# Substitutions in a minibinder against a Rhodococcus chorismate mutase family protein

The target is a chorismate mutase family protein from Rhodococcus: MDDTNGRNGAGRTDRTIHREVSAPHAHDELESLREELDRIDGQLLDSVRDRIDVCARIAVVKRRSAIPMMQPRRVGAVHEHARSYAQRHDLSVDFLRNLYDLLIAETCRVEDAIIDAVEPPDELGVRVRAVGGD

The starting design is an 89-residue minibinder: GLLTPAEYNRLRNEAIDALIAELNRRLADVPDEFFLSPASEPLVRRAAQEAKVVVRRRFLAENAGHDPEEMEQVVEDAFRQQGIAFRGP

The two are predicted to dock like this:
Amino acid sequence: MDDTNGRNGAGRTDRTIHREVSAPHAHDELESLREELDRIDGQLLDSVRDRIDVCARIAVVKRRSAIPMMQPRRVGAVHEHARSYAQRHDLSVDFLRNLYDLLIAETCRVEDAIIDAVEPPDELGVRVRAVGGD
Amino acid sequence: GLLTPAEYNRLRNEAIDALIAELNRRLADVPDEFFLSPASEPLVRRAAQEAKVVVRRRFLAENAGHDPEEMEQVVEDAFRQQGIAFRGP
């Protein structure tokens, strides 16, 4: 009688745990991968924030030193970097270029806000007009 | 017919590449330090404008088999996006 009862607690727990563990393993693996993805997404967003912050500081330097906002040498370098990186890592060149285009568009909005805070807005934001007279 | 979104994006990126290449060609002999000077701004603006004329003409001719209104939109989008991109850090 206690043969079943003595092993009943251990055996029943064993069988129950075994079956339930088998059934939820795929669910737990999916949850673990989703948590890893969330962590990586956080790192990605942090890097985007940091890039925007550096670009904002660059815009302040350009403004203070009268360096033109249009820097055509830098544009070619950014696009070549994206192409090279995609090829080395078997990623889509078009995807990385589109990502950089989005990042640059956002930094341009940030640069315009910096320019507007220092001089009256105009249609183009950056003007060669002599502000403050001659 | 009409372009799919993927075809549209590919053609726009080709137009962007063509504009960058033409601008680089026109500015190839300009010393890099000159671009830090305010004096470079009208030079870069003129070079970009002239490059747009050349690229638009060539791109539309190379894609004459497509709907011309779609190709004009592709080129306009490429030039708008590249005007933003020329302000890189």

The site centres on a target loop, Ala66 to Gln71, and the helix that follows from Pro72 and Arg73. It extends over another helical stretch, which is polar at Asp94, Arg97, Asn98 and Asp101, hydrophobic at Ile104, Ala105 and Cys108, and acidic at Glu111 and Asp112. All structures and binding outcomes here are computed, not measured.

## Trial 1: Ser37 to Asn

With Ser37 changed to Asn, the predicted interaction is essentially undisturbed. Either side chain in this binder loop only grazes target Pro68, which probably leaves little to gain or lose. A hydrogen bond appears elsewhere, between binder Asn13 and target Asp94, but the starting design remains the current lead.

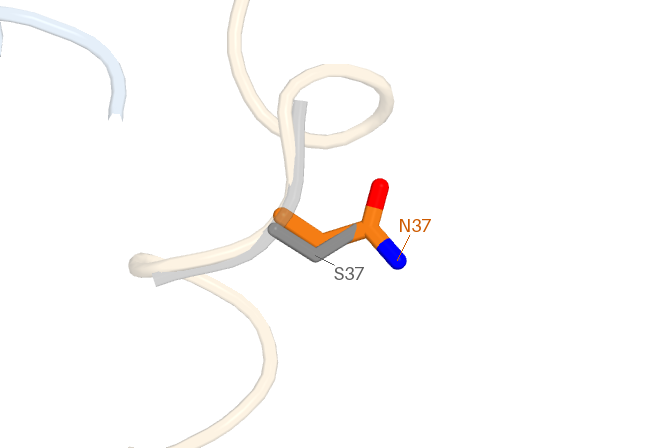
Ser37 to Asn, with the old side chain gray and the new one orange; target residues, blue in close-ups, are too distant to appear here. Here and below, any dashes link polar atoms that lie close in one sampled model; the discussion ignores those that don't recur across predictions.

## Trial 2: Phe86 to Trp

Given Phe86 to Trp, binding is expected to be about the same. This residue in binder helix 4 keeps its contact with target Met70 and its backbone-to-backbone hydrogen bond with Gln71. The larger ring also reaches target Val75, to no evident benefit, so Phe stays.

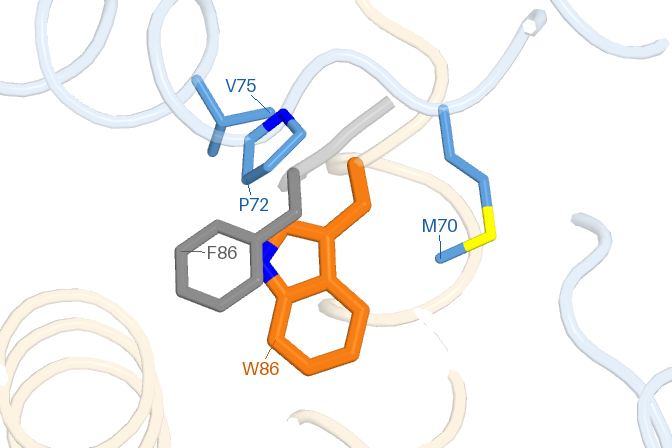
Phe86 to Trp, beside target Met70, Pro72 and Val75.

## Trial 3: Asn13 to Phe

Here is the call for Asn13 to Phe: predicted binding is up. In binder helix 1, Asn13 offers a backbone hydrogen bond to target Arg97, whereas Phe lies against His79, Arg97, Asn98 and Asp101. Binder Arg12 also gains a salt bridge to target Asp101. Even polar side chains have carbon surfaces, and covering them more fully may be what helps. This becomes the current lead.

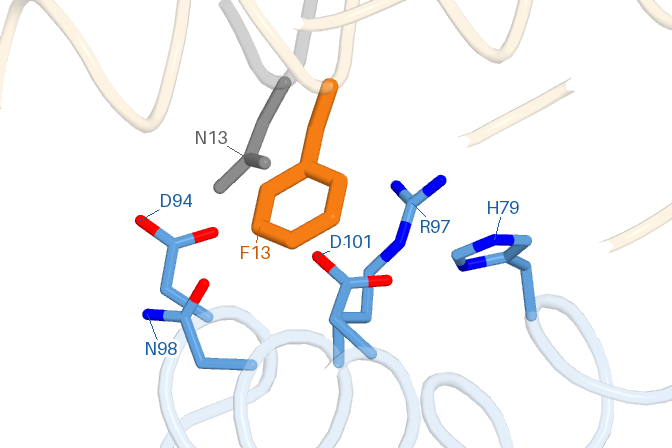
Asn13 to Phe, with target His79, Asp94, Arg97, Asn98 and Asp101.

## Trial 4: Ile84 to Leu

Due to Ile84 to Leu, the modelled interaction is reinforced. This helix 4 side chain shifts from target Ile104 and Cys108 to Ala105 and Cys108. The two residues are the same size, but Leu branches farther from the backbone, which plausibly suits both this hydrophobic patch and the binder's own helix. Leu84 is carried forward.

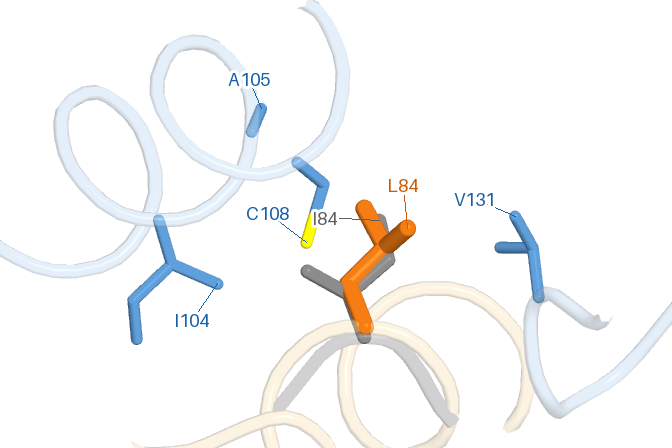
Ile84 to Leu, with target residues including Ile104, Ala105 and Cys108.

## Trial 5: Phe13 to Asp and Gly88 to Glu

Given Phe13 to Asp and Gly88 to Glu, expected binding is greatly diminished. Of the ring's broad contacts, Asp13 keeps only target Arg97, and it brings a negative charge close to Asp94. Binder Arg12 loses its salt bridge to target Asp101, and binder Ile20 leaves target Gly76.

In the binder's tail, Glu88 trades a backbone hydrogen bond with target Lys62 for a salt bridge to Arg51 and contact with Val78. Charge repulsion is a likely contributor, but either substitution could be costly. Both are dropped.

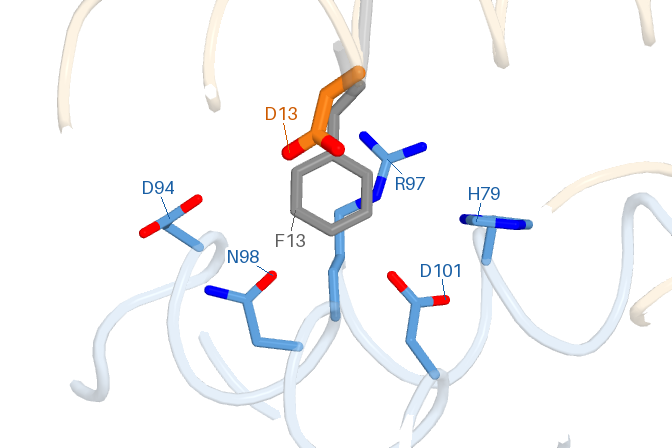
Phe13 to Asp, with target His79, Asp94, Arg97, Asn98 and Asp101.

## Trial 6: Ser37 to Lys and Phe86 to Leu

For Ser37 to Lys with Phe86 to Leu, the call is that predicted binding is up. Lys37, like Ser, only skims target Pro68. Leu86 keeps target Met70 and the backbone bond to Gln71 while exchanging Val75 for Pro72, and binder Arg45 now meets Met70. The contacts suggest a better fit around Leu86, though its effect is not isolated. Both substitutions join the current lead.

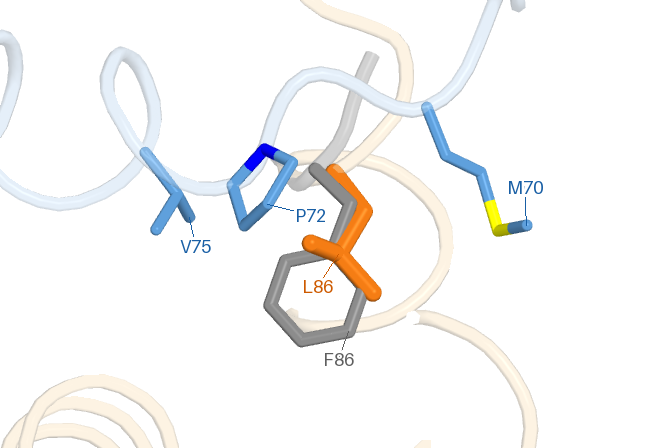
Phe86 to Leu, beside target Met70, Pro72 and Val75.

## Trial 7: Ala28 to Asp and Phe35 to Met

Due to Ala28 to Asp and Phe35 to Met, the predicted interaction is severely undermined. Binder loop residue 28 stays at the fringe of target Arg73, forming no salt bridge despite its new charge. In helix 2, Met35 retains target Pro72 and the backbone bond to Gln71 but loses Arg73.

Binder Asp32 also stops resting against Arg73, and binder Arg45 leaves Met70, although binder Leu23 gains Pro72. A flat ring may support the arginine better than flexible Met does, but Asp28 could share the blame. Neither is kept.

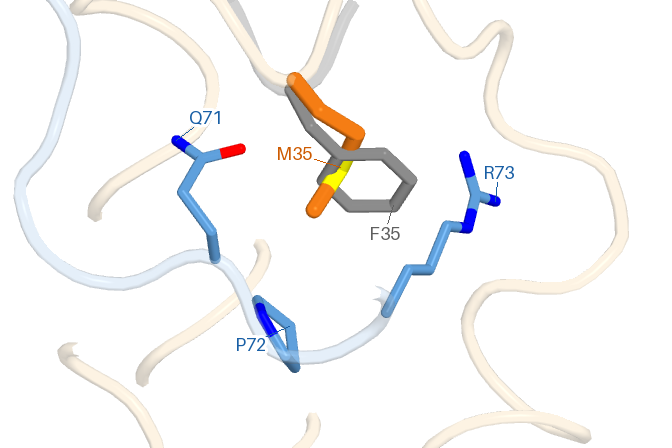
Phe35 to Met, with target Gln71, Pro72 and Arg73.

## Trial 8: Val44 to His

Given Val44 to His, we would expect weaker binding. Both residues reach from binder helix 3 to target Met70 and Pro72, but neighbouring binder Arg45 loses its Met70 contact. A bulkier, polar ring is presumably a poorer match for these nonpolar partners. Val44 stays.

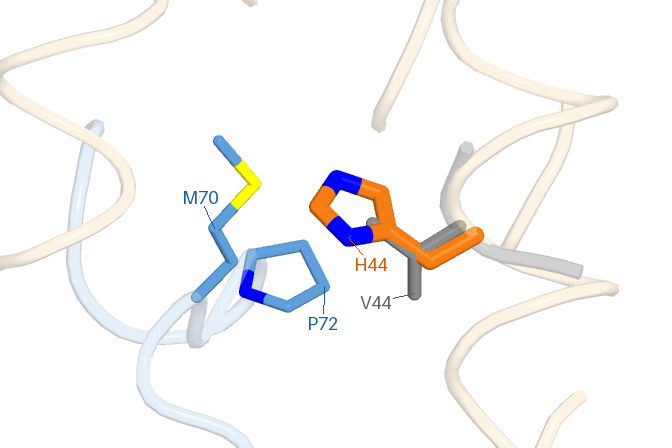
Val44 to His, beside target Met70 and Pro72.

## Trial 9: Phe13 to His and Gln82 to Phe

Here is the call for Phe13 to His with Gln82 to Phe: computed binding is up. His13 stays against target Asp94 and Arg97, gives up Asp101, and hydrogen-bonds to Asp94 and Asn98, which a Phe ring cannot do. In helix 4, Gln82 brushes target Val75, while Phe82 finds no lasting partner.

Elsewhere, binder Leu23 gains target Pro72, and binder Gln81 loses a hydrogen bond to target Asp101. His13 has the more visible role, but an indirect effect of Phe82 cannot be excluded. Both enter the current lead.

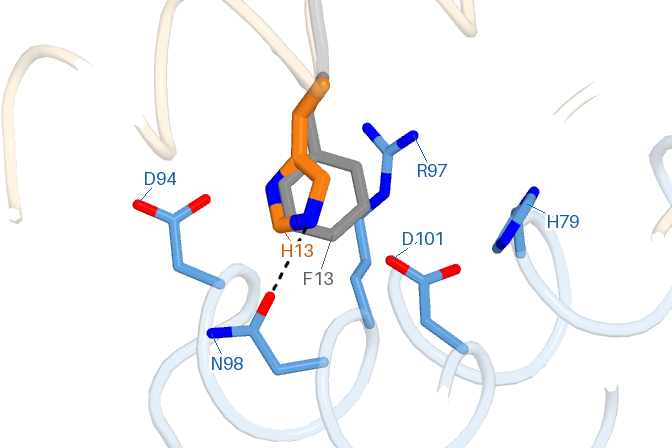
Phe13 to His, with target His79, Asp94, Arg97, Asn98 and Asp101.

## Trial 10: Asn9 to Met and Leu84 to Val

Due to Asn9 to Met and Leu84 to Val, the modelled interaction is undermined. Met9, in helix 1, makes fuller contact with target Asp94 and Asn98, while Val84 keeps Ale105 but trades Cys108 for Ile104. Binder Gln81 regains its bond to target Asp101, and binder Ile20 loses target Gly76. The result fits a preference for Leu over beta-branched residues at 84, though Met9 may also matter. Both are discarded.

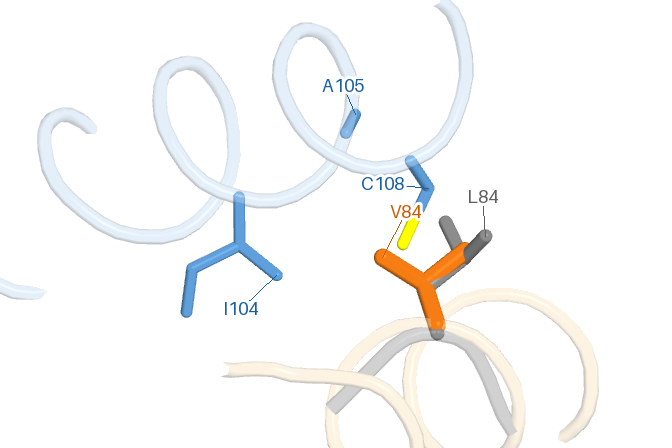
Leu84 to Val, with target Ile104, Ala105 and Cys108.

## Trial 11: Gln81 to Asn

Given Gln81 to Asn, expected binding is about unaltered. The shorter helix 4 side chain largely withdraws from target Asp101. New contacts may compensate: binder His13 makes a backbone hydrogen bond to target Arg97, and binder Phe82 and Leu86 meet target Val75 and Met70, respectively. The current lead keeps Gln81.

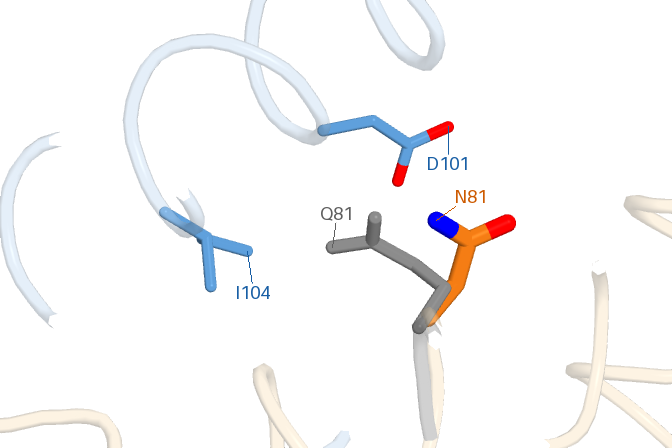
Gln81 to Asn, near target Asp101 and Ile104.

## Trial 12: Val44 to Leu and Leu84 to Ile

For Val44 to Leu with Leu84 to Ile, the prediction is that binding is down. Leu44 keeps target Met70 and Pro72, and Ile84 adds Ile104 to Ala105 and Cys108. Binder Glu41 and Leu86 gain target Pro68 and Met70, respectively, while binder Leu23 loses Pro72. Touching more residues evidently need not mean fitting better. Trial 4 makes Ile84 a suspect, but Leu44 is not tested alone. Neither is retained.

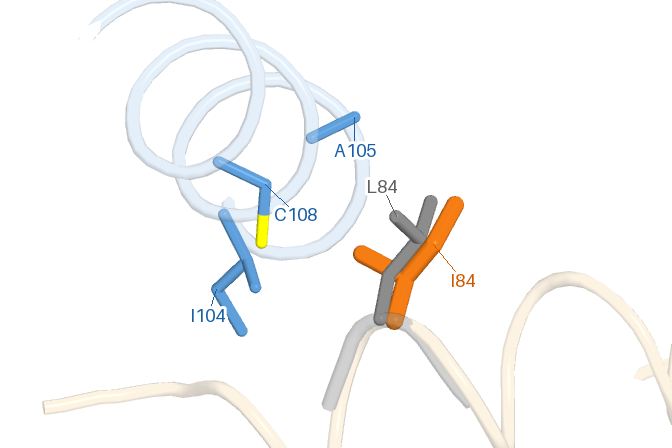
Leu84 to Ile, with target Ile104, Ala105 and Cys108.

## Trial 13: Asn9 to Thr and Leu36 to Val

With Asn9 to Thr and Leu36 to Val, the computed interaction is largely undisturbed. Thr9 settles against target Asp94. In helix 2, Val36 replaces glancing contacts along the target loop with a firmer one at Ile67, and binder Leu86 gains target Met70. These adjustments seem peripheral, and the current lead stands.

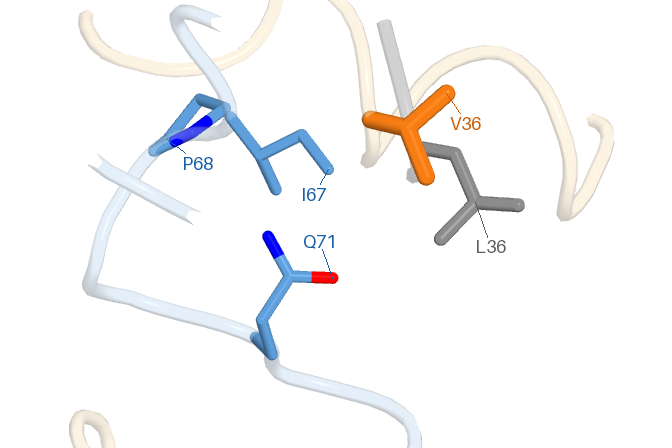
Leu36 to Val, beside target Ile67, Pro68 and Gln71.

## Trial 14: Arg45 to Glu

Given Arg45 to Glu, little change in binding is expected. This helix 3 position touches target Met70 with either charge, suggesting that the contact relies on the side chain's carbon stem. Binder Glu41 also gains target Pro68, and binder Leu86 gains Met70. Arg45 stays.

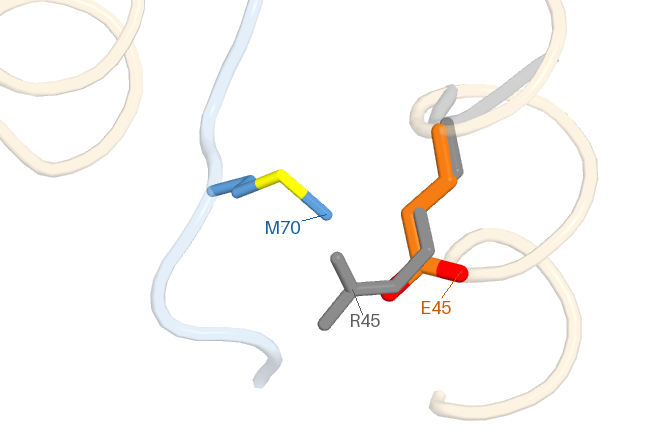
Arg45 to Glu, beside target Met70.

## Trial 15: His13 to Asp

Here is the call for His13 to Asp: predicted binding is down. Asp13 forms a salt bridge with target Arg97, but loses the hydrogen bonds to Asp94 and Asn98 and sits near the negative charges of Asp94 and Asp101. Repulsion probably outweighs the new ion pair, so His13 remains.

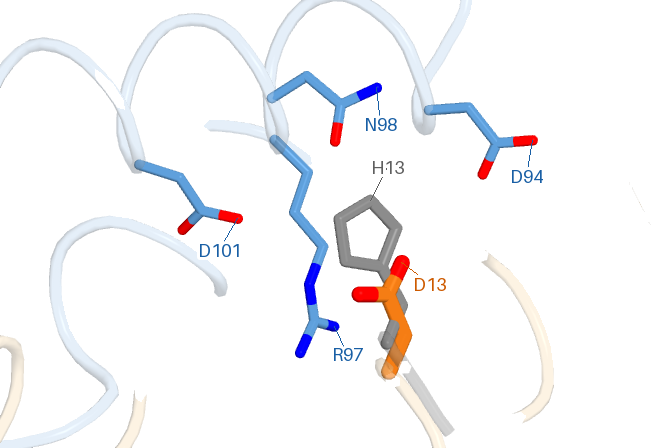
His13 to Asp, with target Asp94, Arg97, Asn98 and Asp101.

## Trial 16: His13 to Leu

After His13 to Leu, the modelled interaction is essentially undisturbed. Leu gives up the hydrogen bonds to target Asp94 and Asn98, yet still covers Asp94 and Arg97 and adds a backbone bond to Arg97. Uncharged bulk may therefore matter more here than those particular bonds. The current lead is unchanged.

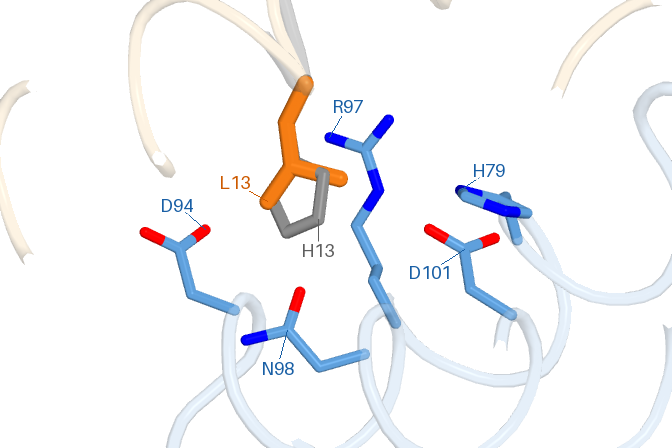
His13 to Leu, with target His79, Asp94, Arg97, Asn98 and Asp101.

## The best design and what the target favors

The best design overall comes from trial 9: GLLTPAEYNRLRHEAIDALIAELNRRLADVPDEFFLKPASEPLVRRAAQEAKVVVRRRFLAENAGHDPEEMEQVVEDAFRQFGLALRGP

It carries His13, Lys37, Phe82, Leu84 and Leu86. It is predicted to bind far better than the start, and its interface is modelled with confidence.

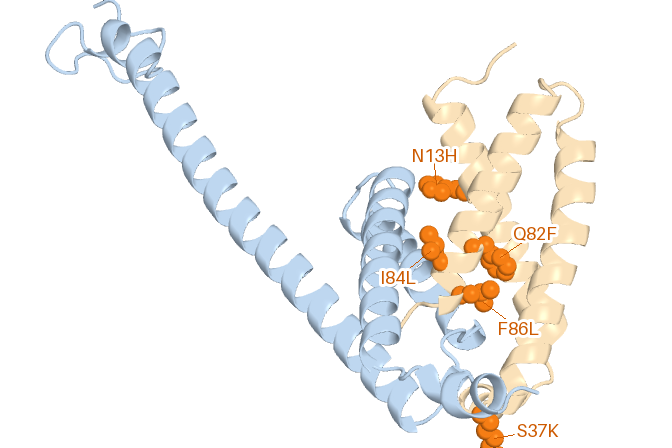
The final complex, with the target pale blue, the binder pale orange and side chains that differ from the start as orange spheres.

The predictions favor a sizeable, uncharged residue at binder position 13, such as His or Leu, over target Asp94 and Arg97. They favor Leu at 84, against target Ala105 and Cys108. Around target Met70 to Arg73, the preferred binder combination is nonpolar: Phe35, Val44 and Leu86, with the evidence for Phe35 and Leu86 coming from paired substitutions.

Salt bridges frame these contacts, joining binder Arg12 to target Asp101, Asp17 to Arg97, Asp32 to Arg73, and Arg87 to Glu111 and Asp112, although none is tested directly. Binder positions 36, 37, 45 and 81 appear tolerant of the substitutions tried.

The predictions argue against Asp at 13, His at 44 and Ile at 84 and, less certainly, against Val at 84, removing the ring at 35 or replacing Gly88 with Glu.